User: The target is a VOC domain-containing protein from Streptosporangium: MSILRTYARLWVDDLDQALPLLRKLVGREPDIRFAFDNVKAAAIGHFLVIEVPLEERAQYPASATVVVSDLDELTRQLAAHGGRITVPEAKSEVSRFLYARHVDGAEIEYVEWTPDLVQRIIG

The starting nanobody is: QVQLVESGGGLVRTGGSLRLSCAASGSLSDSYAMKWYRQAPGLQREWIATIWSDDYIVYASSVEGRFTGSRENEETVYLYLNNLEPEDTAVYYCEVSQYGSPERYWGQGTQVTVSS

This is the structural model for those sequences.
């Protein structure tokens, strides 16, 4: 099991207003733009930019999104080290994902991409 | 398609309590969140709680400690409103959103009025 990518989460009021700076800093266009759980988001470099109004951001406590090669093994390692799943596994057409809290209180979204998406984004 | 019906609103005095319920019907995916919002006249709709699972509920700071959410089953959630103040007067809405989808479903709302 390996970590393929870690995204820092950036909560913004307007995705299109946030992207120009990130395009300049990262030097490229977003890898993907998508919607999940009633929000719009874009992955650019190692940022996951999420359009959520300030007053609603507390409902999304995860600080990072971590793409792993094997979500089942990740889950076993979490349990062995005192972590727990806070939001049960869900699926999209290109991913399996869940939210977890580590024993120390850190909250992370863990994602496994399909092989095709891994190839497209990571290489 | 999902239909949501809120109930349990009413008139209550300051310091009083109410229990709101939200019942969902129709086709839901295996993975969805049930959320509570409220809207007072002339204001934007305010998020107040998200029920991710039986054990994981997140509250807005404005209501934390006074409001308690719970899930009775896959289709029904409650919101217990305690120590109500006039500022809590609003139409309360439930909303369901399906994981991995931008689709959102809203109920018609239930009125809560808190008098002094």
């Amino acid at each position: 099991m390996s970590i393929l990518r870690t995204y820092a989460r950036l909560w913004v009021d307007d995705l299109d207003q946030a992207l120009p700076l990130l395009r300049k800093l990262v030097g490229r266009e977003p890898d993907i733009r998508f919607a999940f759980d009633n929000v719009k988001a874009a992955a650019i470099g190692h940022f996951l930019v999420i359009e959520v109004p300030l007053e609603e951001r507390a409902q999304y406590p995860a600080s990072a999104t971590v793409v792993v090669s094997d979500l089942d093994e990740l889950t076993r390692q979490l349990a062995a080290h005192g972590g727990r799943i806070t939001v049960p596994e869900a699926k999209s057409e290109v991913s399996r994902f869940l939210y977890a809290r580590h024993v120390d209180g850190a909250e992370i979204e863990y994602v496994e991409w399909t092989p095709d998406l891994v190839q497209r984004i990571i290489g | 398609q999902v239909q949501l019906v809120e109930s349990g609103g009413g008139l209550v005095r300051t310091g009083g309590s109410l229990r709101l319920s939200c019942a969902a019907s129709g086709s839901l995916s295996d993975s969805y969140a049930m959320k509570w919002y409220r809207q007072a006249p002339g204001l934007q709709r305010e998020w107040i709680a998200t029920i991710w699972s039986d054990d994981y509920i997140v509250y807005a700071s404005s209501v934390e400690g006074r409001f308690t959410g719970s899930r009775e089953n896959e289709e029904t959630v409650y919101l217990y409103l305690n120590n109500l103040e006039p500022e809590d007067t609003a139409v309360y809405y439930c909303e369901v959103s399906q994981y991995g989808s931008p689709e959102r479903y809203w109920g018609q709302g239930t009125q809560v009025t808190v008098s002094s």

How does it sit?

Advisor: Every structure and outcome here is computed, and none has been measured. Numbering runs sequentially along each chain, without an antibody scheme. The binder's CDR1 and CDR3 reach the target's Asp37–Asn38 loop and Ala90. CDR2 spans the target's Gln59 to Pro61 and Thr86–Val87, while framework residues meet the helix carrying Glu56.

User: The first round is Lys35→Thr. This CDR1 lysine forms a salt bridge with target Asp37 and hydrogen-bonds to Gln59 and Tyr60. Does the variant gain or lose affinity?

Advisor: It loses a great deal of predicted affinity, and no reliable pose emerges. Threonine probably lacks the reach and charge to tie those partners together.

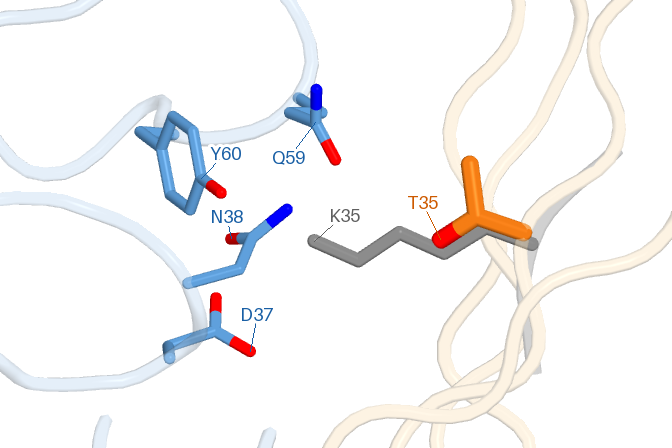
Lys35→Thr overlaid near target Asp37, Gln59 and Tyr60, with the old side chain gray, the new orange and the target blue. Only one of the repeated predictions is pictured each time, with dashes for its possible hydrogen bonds; the description keeps to bonds found in a majority of the models.

User: Tell me plainly whether Ser97→Tyr helps or harms. This CDR3 serine hydrogen-bonds to target Asp37.

Advisor: It harms predicted binding badly, leaving no dependable pose. The ring may be too bulky beside that loop.

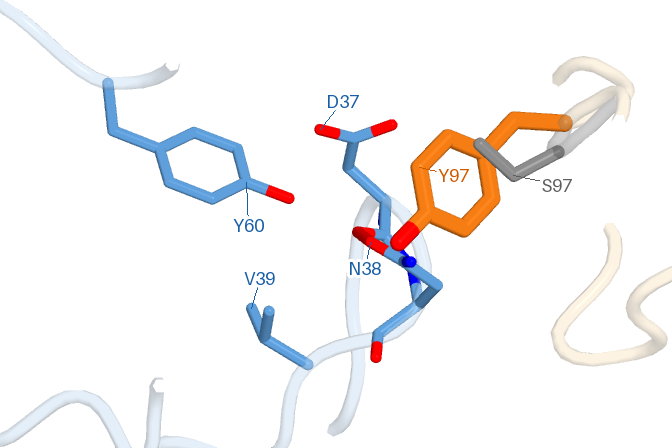
Ser97→Tyr overlaid near target Asp37 and Asn38.

User: In CDR2, Val58 rests against target Gln59. Estimate what Val58→Arg does.

Advisor: It likely improves binding, and becomes the running best. Arginine hydrogen-bonds to the target's Gln59 backbone and Thr86, packs against Pro61 and forms a salt bridge with Glu107. These gains apparently outweigh the like charge of nearby target Arg101. The pose shifts, bringing binder Trp52 and Tyr56 onto target Pro88 and taking Ser31 off Ala90.

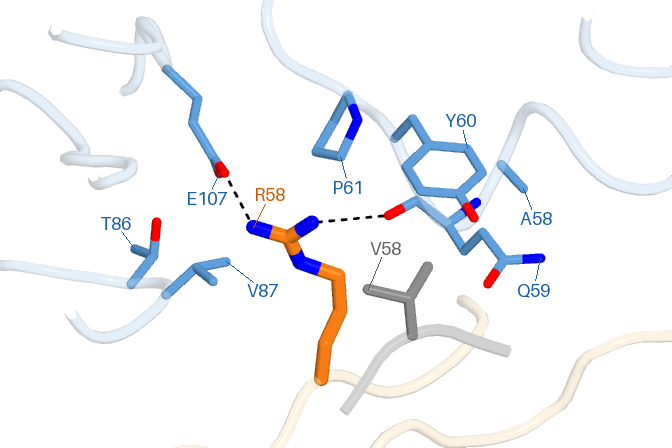
Val58→Arg beside target Gln59, Pro61, Thr86 and Glu107.

User: CDR2's Tyr56 now lies across target Ile85, Thr86 and Pro88. With Tyr56→Gln, does the binder hold on any differently?

Advisor: Yes, its predicted hold is far weaker, with no trustworthy pose. Glutamine probably cannot replace a broad ring on this largely nonpolar patch.

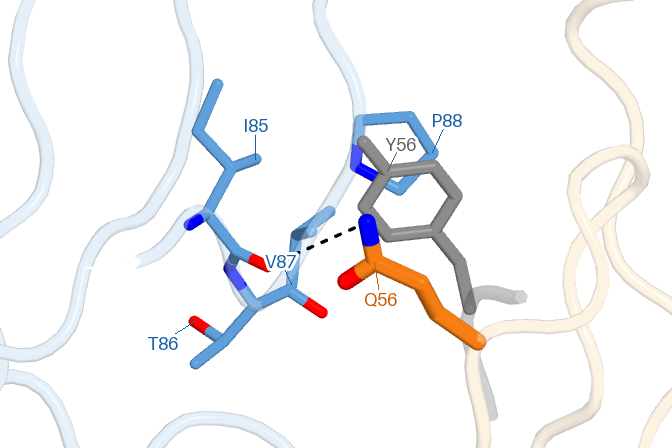
Tyr56→Gln overlaid near target Ile85, Thr86 and Pro88.

User: Arg58 links target Gln59, Pro61, Thr86 and Glu107. Does Arg58→Phe gain or lose affinity?

Advisor: It loses predicted affinity, so arginine stays. The pose shifts and the ring packs against target Ala58, Gln59 and Pro61. That seems a poor trade for the salt bridge and hydrogen bonds.

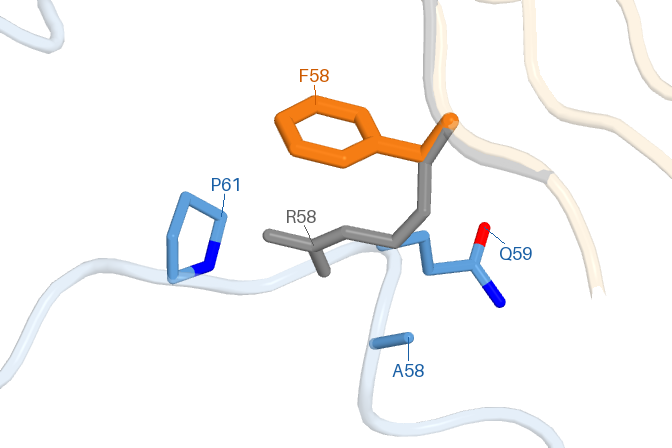
Arg58→Phe overlaid near target Ala58, Gln59 and Pro61.

User: Does Ser31→Gln/Ser97→Ala help or harm? Ser31 in CDR1 has no lasting contact, while Ser97 hydrogen-bonds to target Asp37 and touches Asn38.

Advisor: The pair helps in the prediction and becomes the running best. Gln31 reaches the target's Ala90 and hydrogen-bonds to the Lys91 backbone, while Ala97 just grazes Asp37. Glutamine's length may help, and position 97 seems to need smallness more than a hydroxyl, but neither swap can take sole credit.

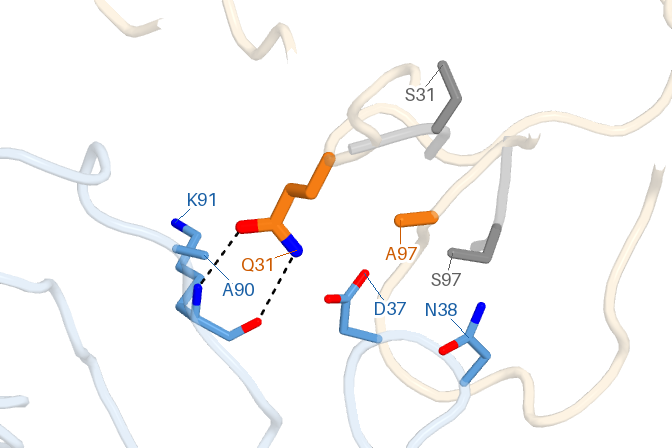
Ser31→Gln/Ser97→Ala beside target Asp37, Asn38, Ala90 and Lys91.

User: Estimate the effect of Tyr56→Glu, replacing the ring on target Ile85, Thr86 and Pro88.

Advisor: It likely impairs binding severely, and no convincing pose appears. Putting a carboxylate against that patch is probably costly, on top of losing the ring.

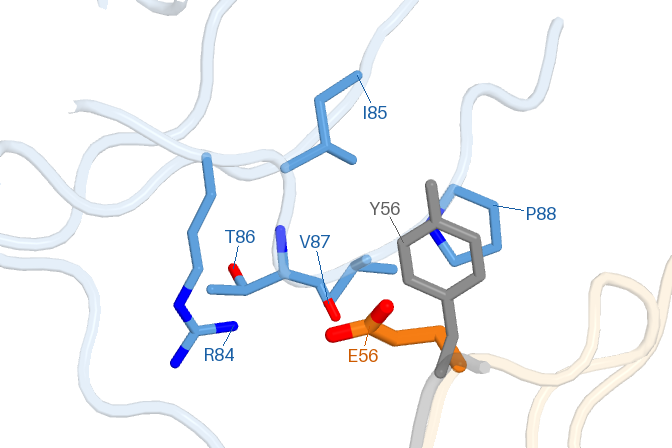
Tyr56→Glu overlaid near target Arg84 through Pro88.

User: Tyr56 covers that same patch, and CDR3's Tyr99 packs against target Phe36, Ser92 and Phe97. Does Tyr56→Arg/Tyr99→Trp change the hold?

Advisor: Yes, the modelled hold weakens. Arg56 lies on target Val87 and Pro88, Trp99 moves to Ala35 and Phe36, and binder Gln31 loses its contacts. Arginine's long chain may partly stand in for the ring, but the blame cannot be divided.

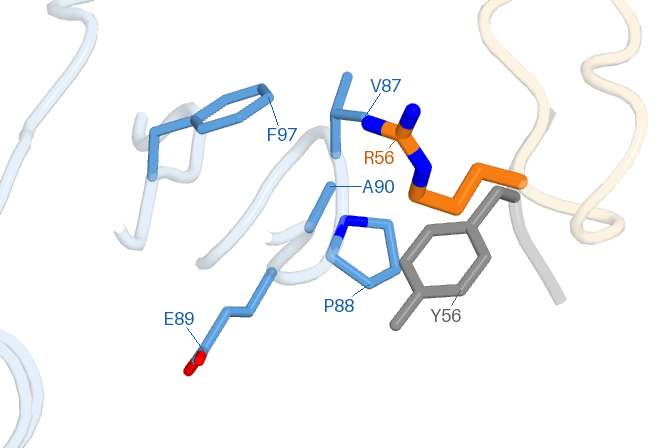
Tyr56→Arg overlaid near target Val87 and Pro88.

User: Gln31 touches target Ala90 and Lys91, and Arg58 spans Gln59, Pro61, Thr86 and Glu107. Does Gln31→Ser/Arg58→Lys gain or lose affinity?

Advisor: Predicted affinity drops steeply. Ser31 finds no steady partner, and Lys58 keeps only the salt bridge to target Glu107. Charge alone may not replace arginine's branched, hydrogen-bonding tip, though either swap could contribute.

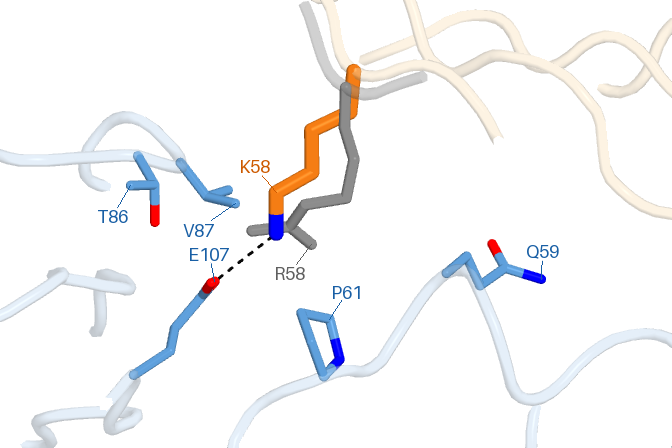
Arg58→Lys near target Gln59, Thr86 and Glu107.

User: Does Gln31→Phe/Glu95→Asp help or harm? Gln31 meets target Ala90 and Lys91, and CDR3's Glu95 hydrogen-bonds to Asn38.

Advisor: It harms predicted binding. Phe31 makes no stable contact, while the shorter Asp95 loses the hydrogen bond and sits near target Asp37, where repulsion is plausible. Binder Arg104 also loses a salt bridge to target Glu56, so several causes are possible.

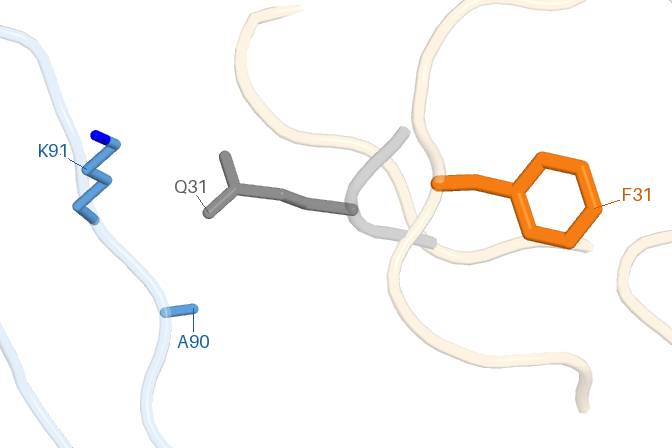
Gln31→Phe near target Ala90 and Lys91.

User: In the running best, CDR3's Arg104 pairs with target Glu56. Estimate what Arg104→Phe does.

Advisor: It likely impairs binding greatly, with no reliable placement. A neutral ring presumably leaves that acid without its charged partner.

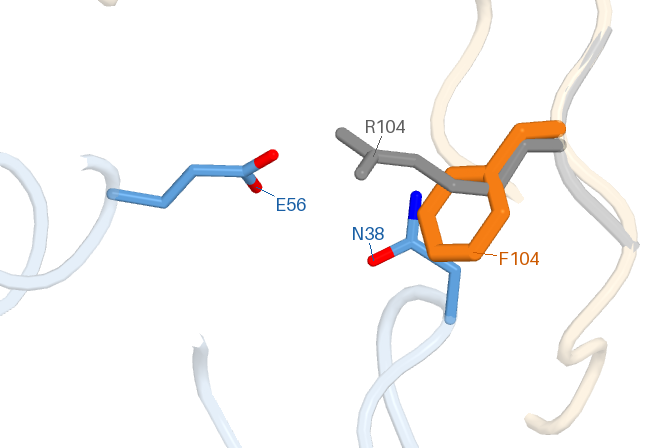
Arg104→Phe overlaid near target Asn38 and Glu56.

User: Ala33 in CDR1 has no steady contact, and CDR3's Ser101 and Pro102 only brush target Asn38. Does Ala33→Ser/Ser101→Ile/Pro102→Ser change the hold?

Advisor: Yes, it is predicted to hold on better, and becomes the running best. Ser102 packs against target Val39, Ser33 grazes Asp37, and Ile101 lightly touches Ala35, Asp37 and Asn38. Removing proline might let the loop settle, but such light contacts explain little, and no swap is isolated.

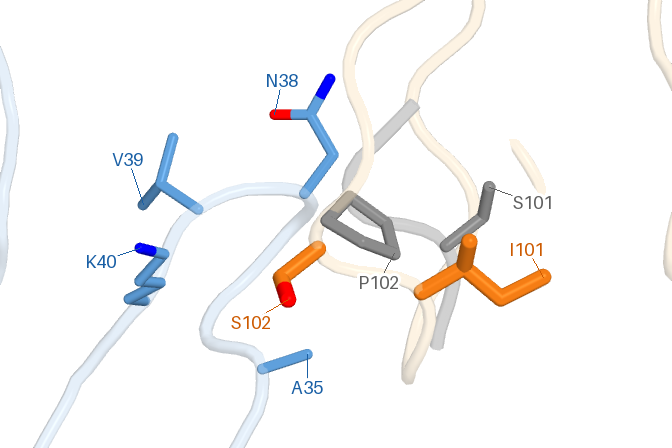
Ser101→Ile/Pro102→Ser beside target Ala35, Asn38 and Val39.

User: Arg104 still forms its salt bridge with target Glu56. Does Arg104→Tyr gain or lose affinity?

Advisor: It loses much of its predicted affinity and has no dependable pose. Adding a hydroxyl does not rescue the ring, which suggests the positive charge matters.

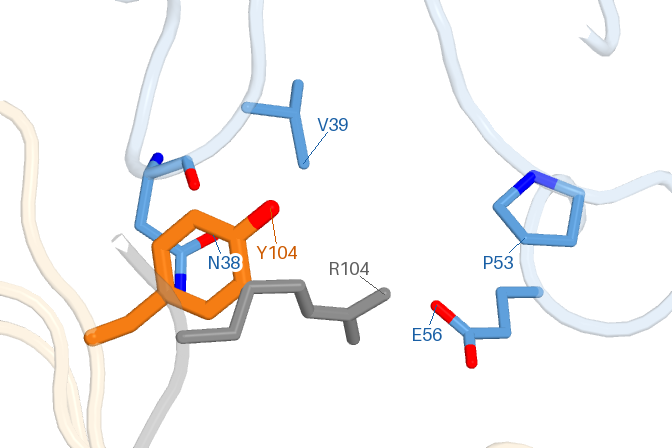
Arg104→Tyr overlaid near target Asn38 and Glu56.

User: Does Lys35→Arg/Tyr56→Phe/Tyr99→Glu help or harm? On the target, Lys35 engages Asp37, Gln59 and Tyr60, Tyr56 covers Ile85, Thr86 and Pro88, and Tyr99 touches Ser92 and Phe97.

Advisor: It harms predicted binding heavily, and no credible pose results. Glutamate may suit target Phe97 poorly, or arginine may crowd the lysine's site. With the swaps combined, Phe56 itself cannot be judged.

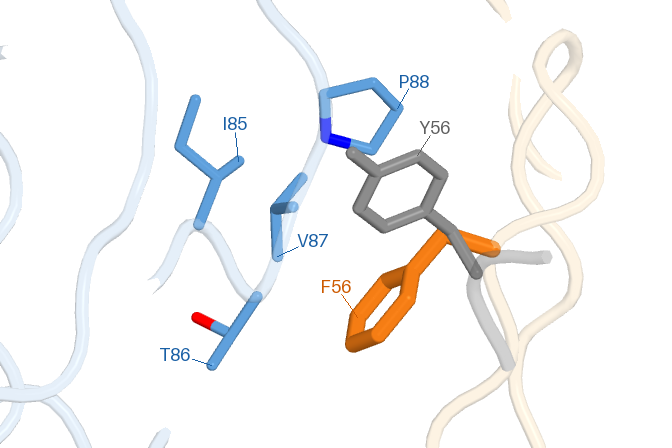
Tyr56→Phe overlaid near target Ile85, Thr86 and Pro88.

User: CDR2's Thr50 makes only glancing contact with target Gln59. Estimate the effect of Thr50→Lys.

Advisor: It likely impairs binding. Lysine packs against Gln59, but the pose shifts toward contacts with target Glu56. Binder Lys35 loses its bond to target Tyr60, and Tyr56 slips off Ile85 and Pro88. The longer chain seems to disturb better contacts than it adds.

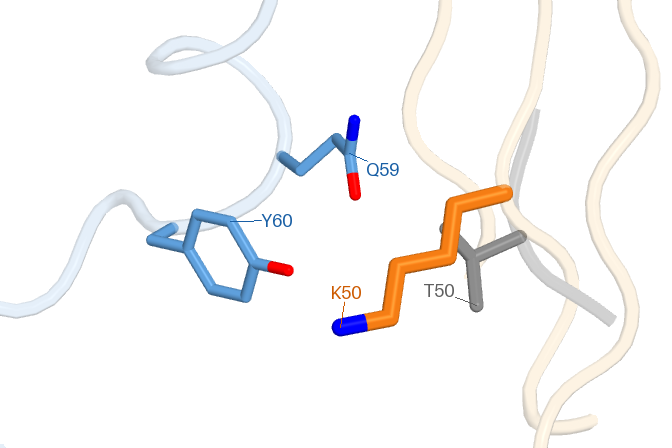
Thr50→Lys beside target Gln59 and Tyr60.

User: Gln98 in CDR3 just skims target Asp37 and Asn38. With Gln98→Val, does the binder hold on differently?

Advisor: Yes, the predicted hold is far poorer, with no settled pose. Those faint contacts do not explain it, though branched valine might alter the loop's shape.

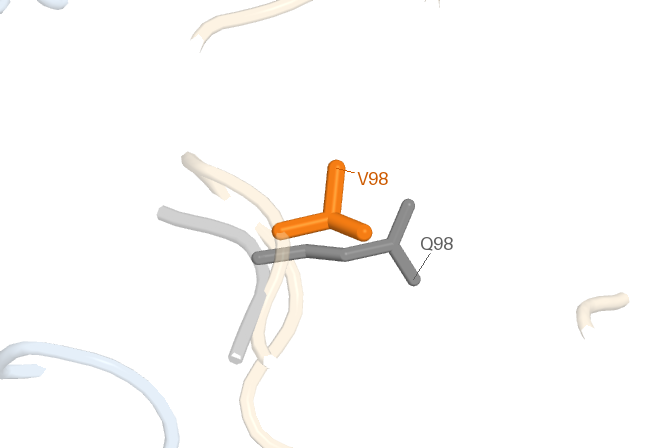
Gln98→Val overlaid on the earlier pose, with no target residue close enough to draw.

User: Does Ser33→Arg/Tyr56→Leu/Arg58→Lys gain or lose affinity? Ser33 grazes target Asp37, Tyr56 covers Ile85, Thr86 and Pro88, and Arg58 links Gln59, Pro61, Thr86 and Glu107.

Advisor: It loses predicted affinity sharply and lacks a trustworthy pose. Weakening neighboring CDR2 contacts together could be responsible, as could arginine's bulk at position 33.

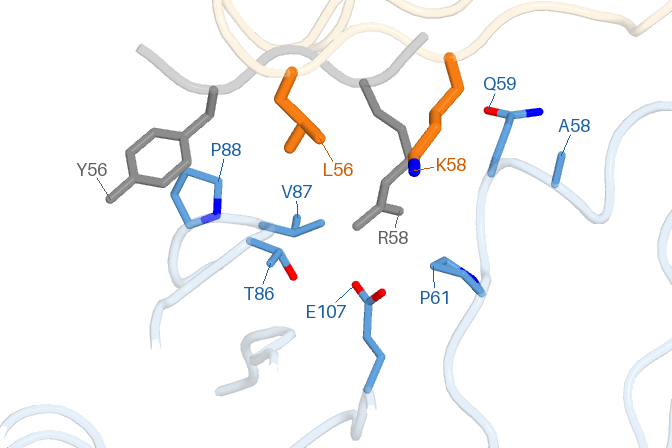
Tyr56→Leu/Arg58→Lys near target Gln59, Thr86, Pro88 and Glu107.

User: Which design comes out best overall?

Advisor: The one carrying Ser31→Gln/Ala33→Ser/Val58→Arg/Ser97→Ala/Ser101→Ile/Pro102→Ser. It is predicted to bind far better than the start, with moderate confidence in its interface.

Its sequence is: QVQLVESGGGLVRTGGSLRLSCAASGSLSDQYSMKWYRQAPGLQREWIATIWSDDYIRYASSVEGRFTGSRENEETVYLYLNNLEPEDTAVYYCEVAQYGISERYWGQGTQVTVSS

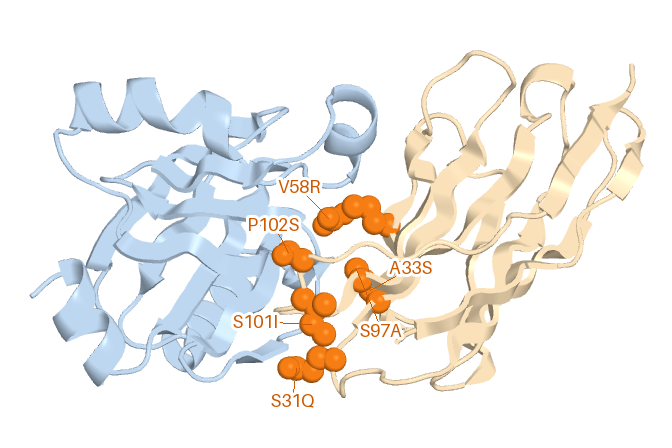
The final complex, with the target pale blue, the binder pale orange and changed side chains as orange spheres.

User: What does this target want from a binder?

Advisor: The predictions favor long, positive side chains facing its acids: Lys35 for target Asp37, Arg104 for Glu56, and Arg58 for Glu107 and the hydrogen-bonding groups nearby. They also favor Tyr56 on the target's Ile85–Pro88 stretch, with binder Trp52 alongside, and keeping Gln98, for unclear reasons. Binder position 97 appears to need a small residue, and position 50 does better with threonine than lysine.

Support is less direct for Gln31 reaching the target's Lys91 backbone, Glu95 bonding to Asn38, Tyr99 lying on Phe97, and the Ser33, Ile101 and Ser102 group, since these change only in combinations.

The predictions argue against rings at binder positions 58, 97 and 104, glutamine or glutamate at 56, and a short, neutral side chain at 35.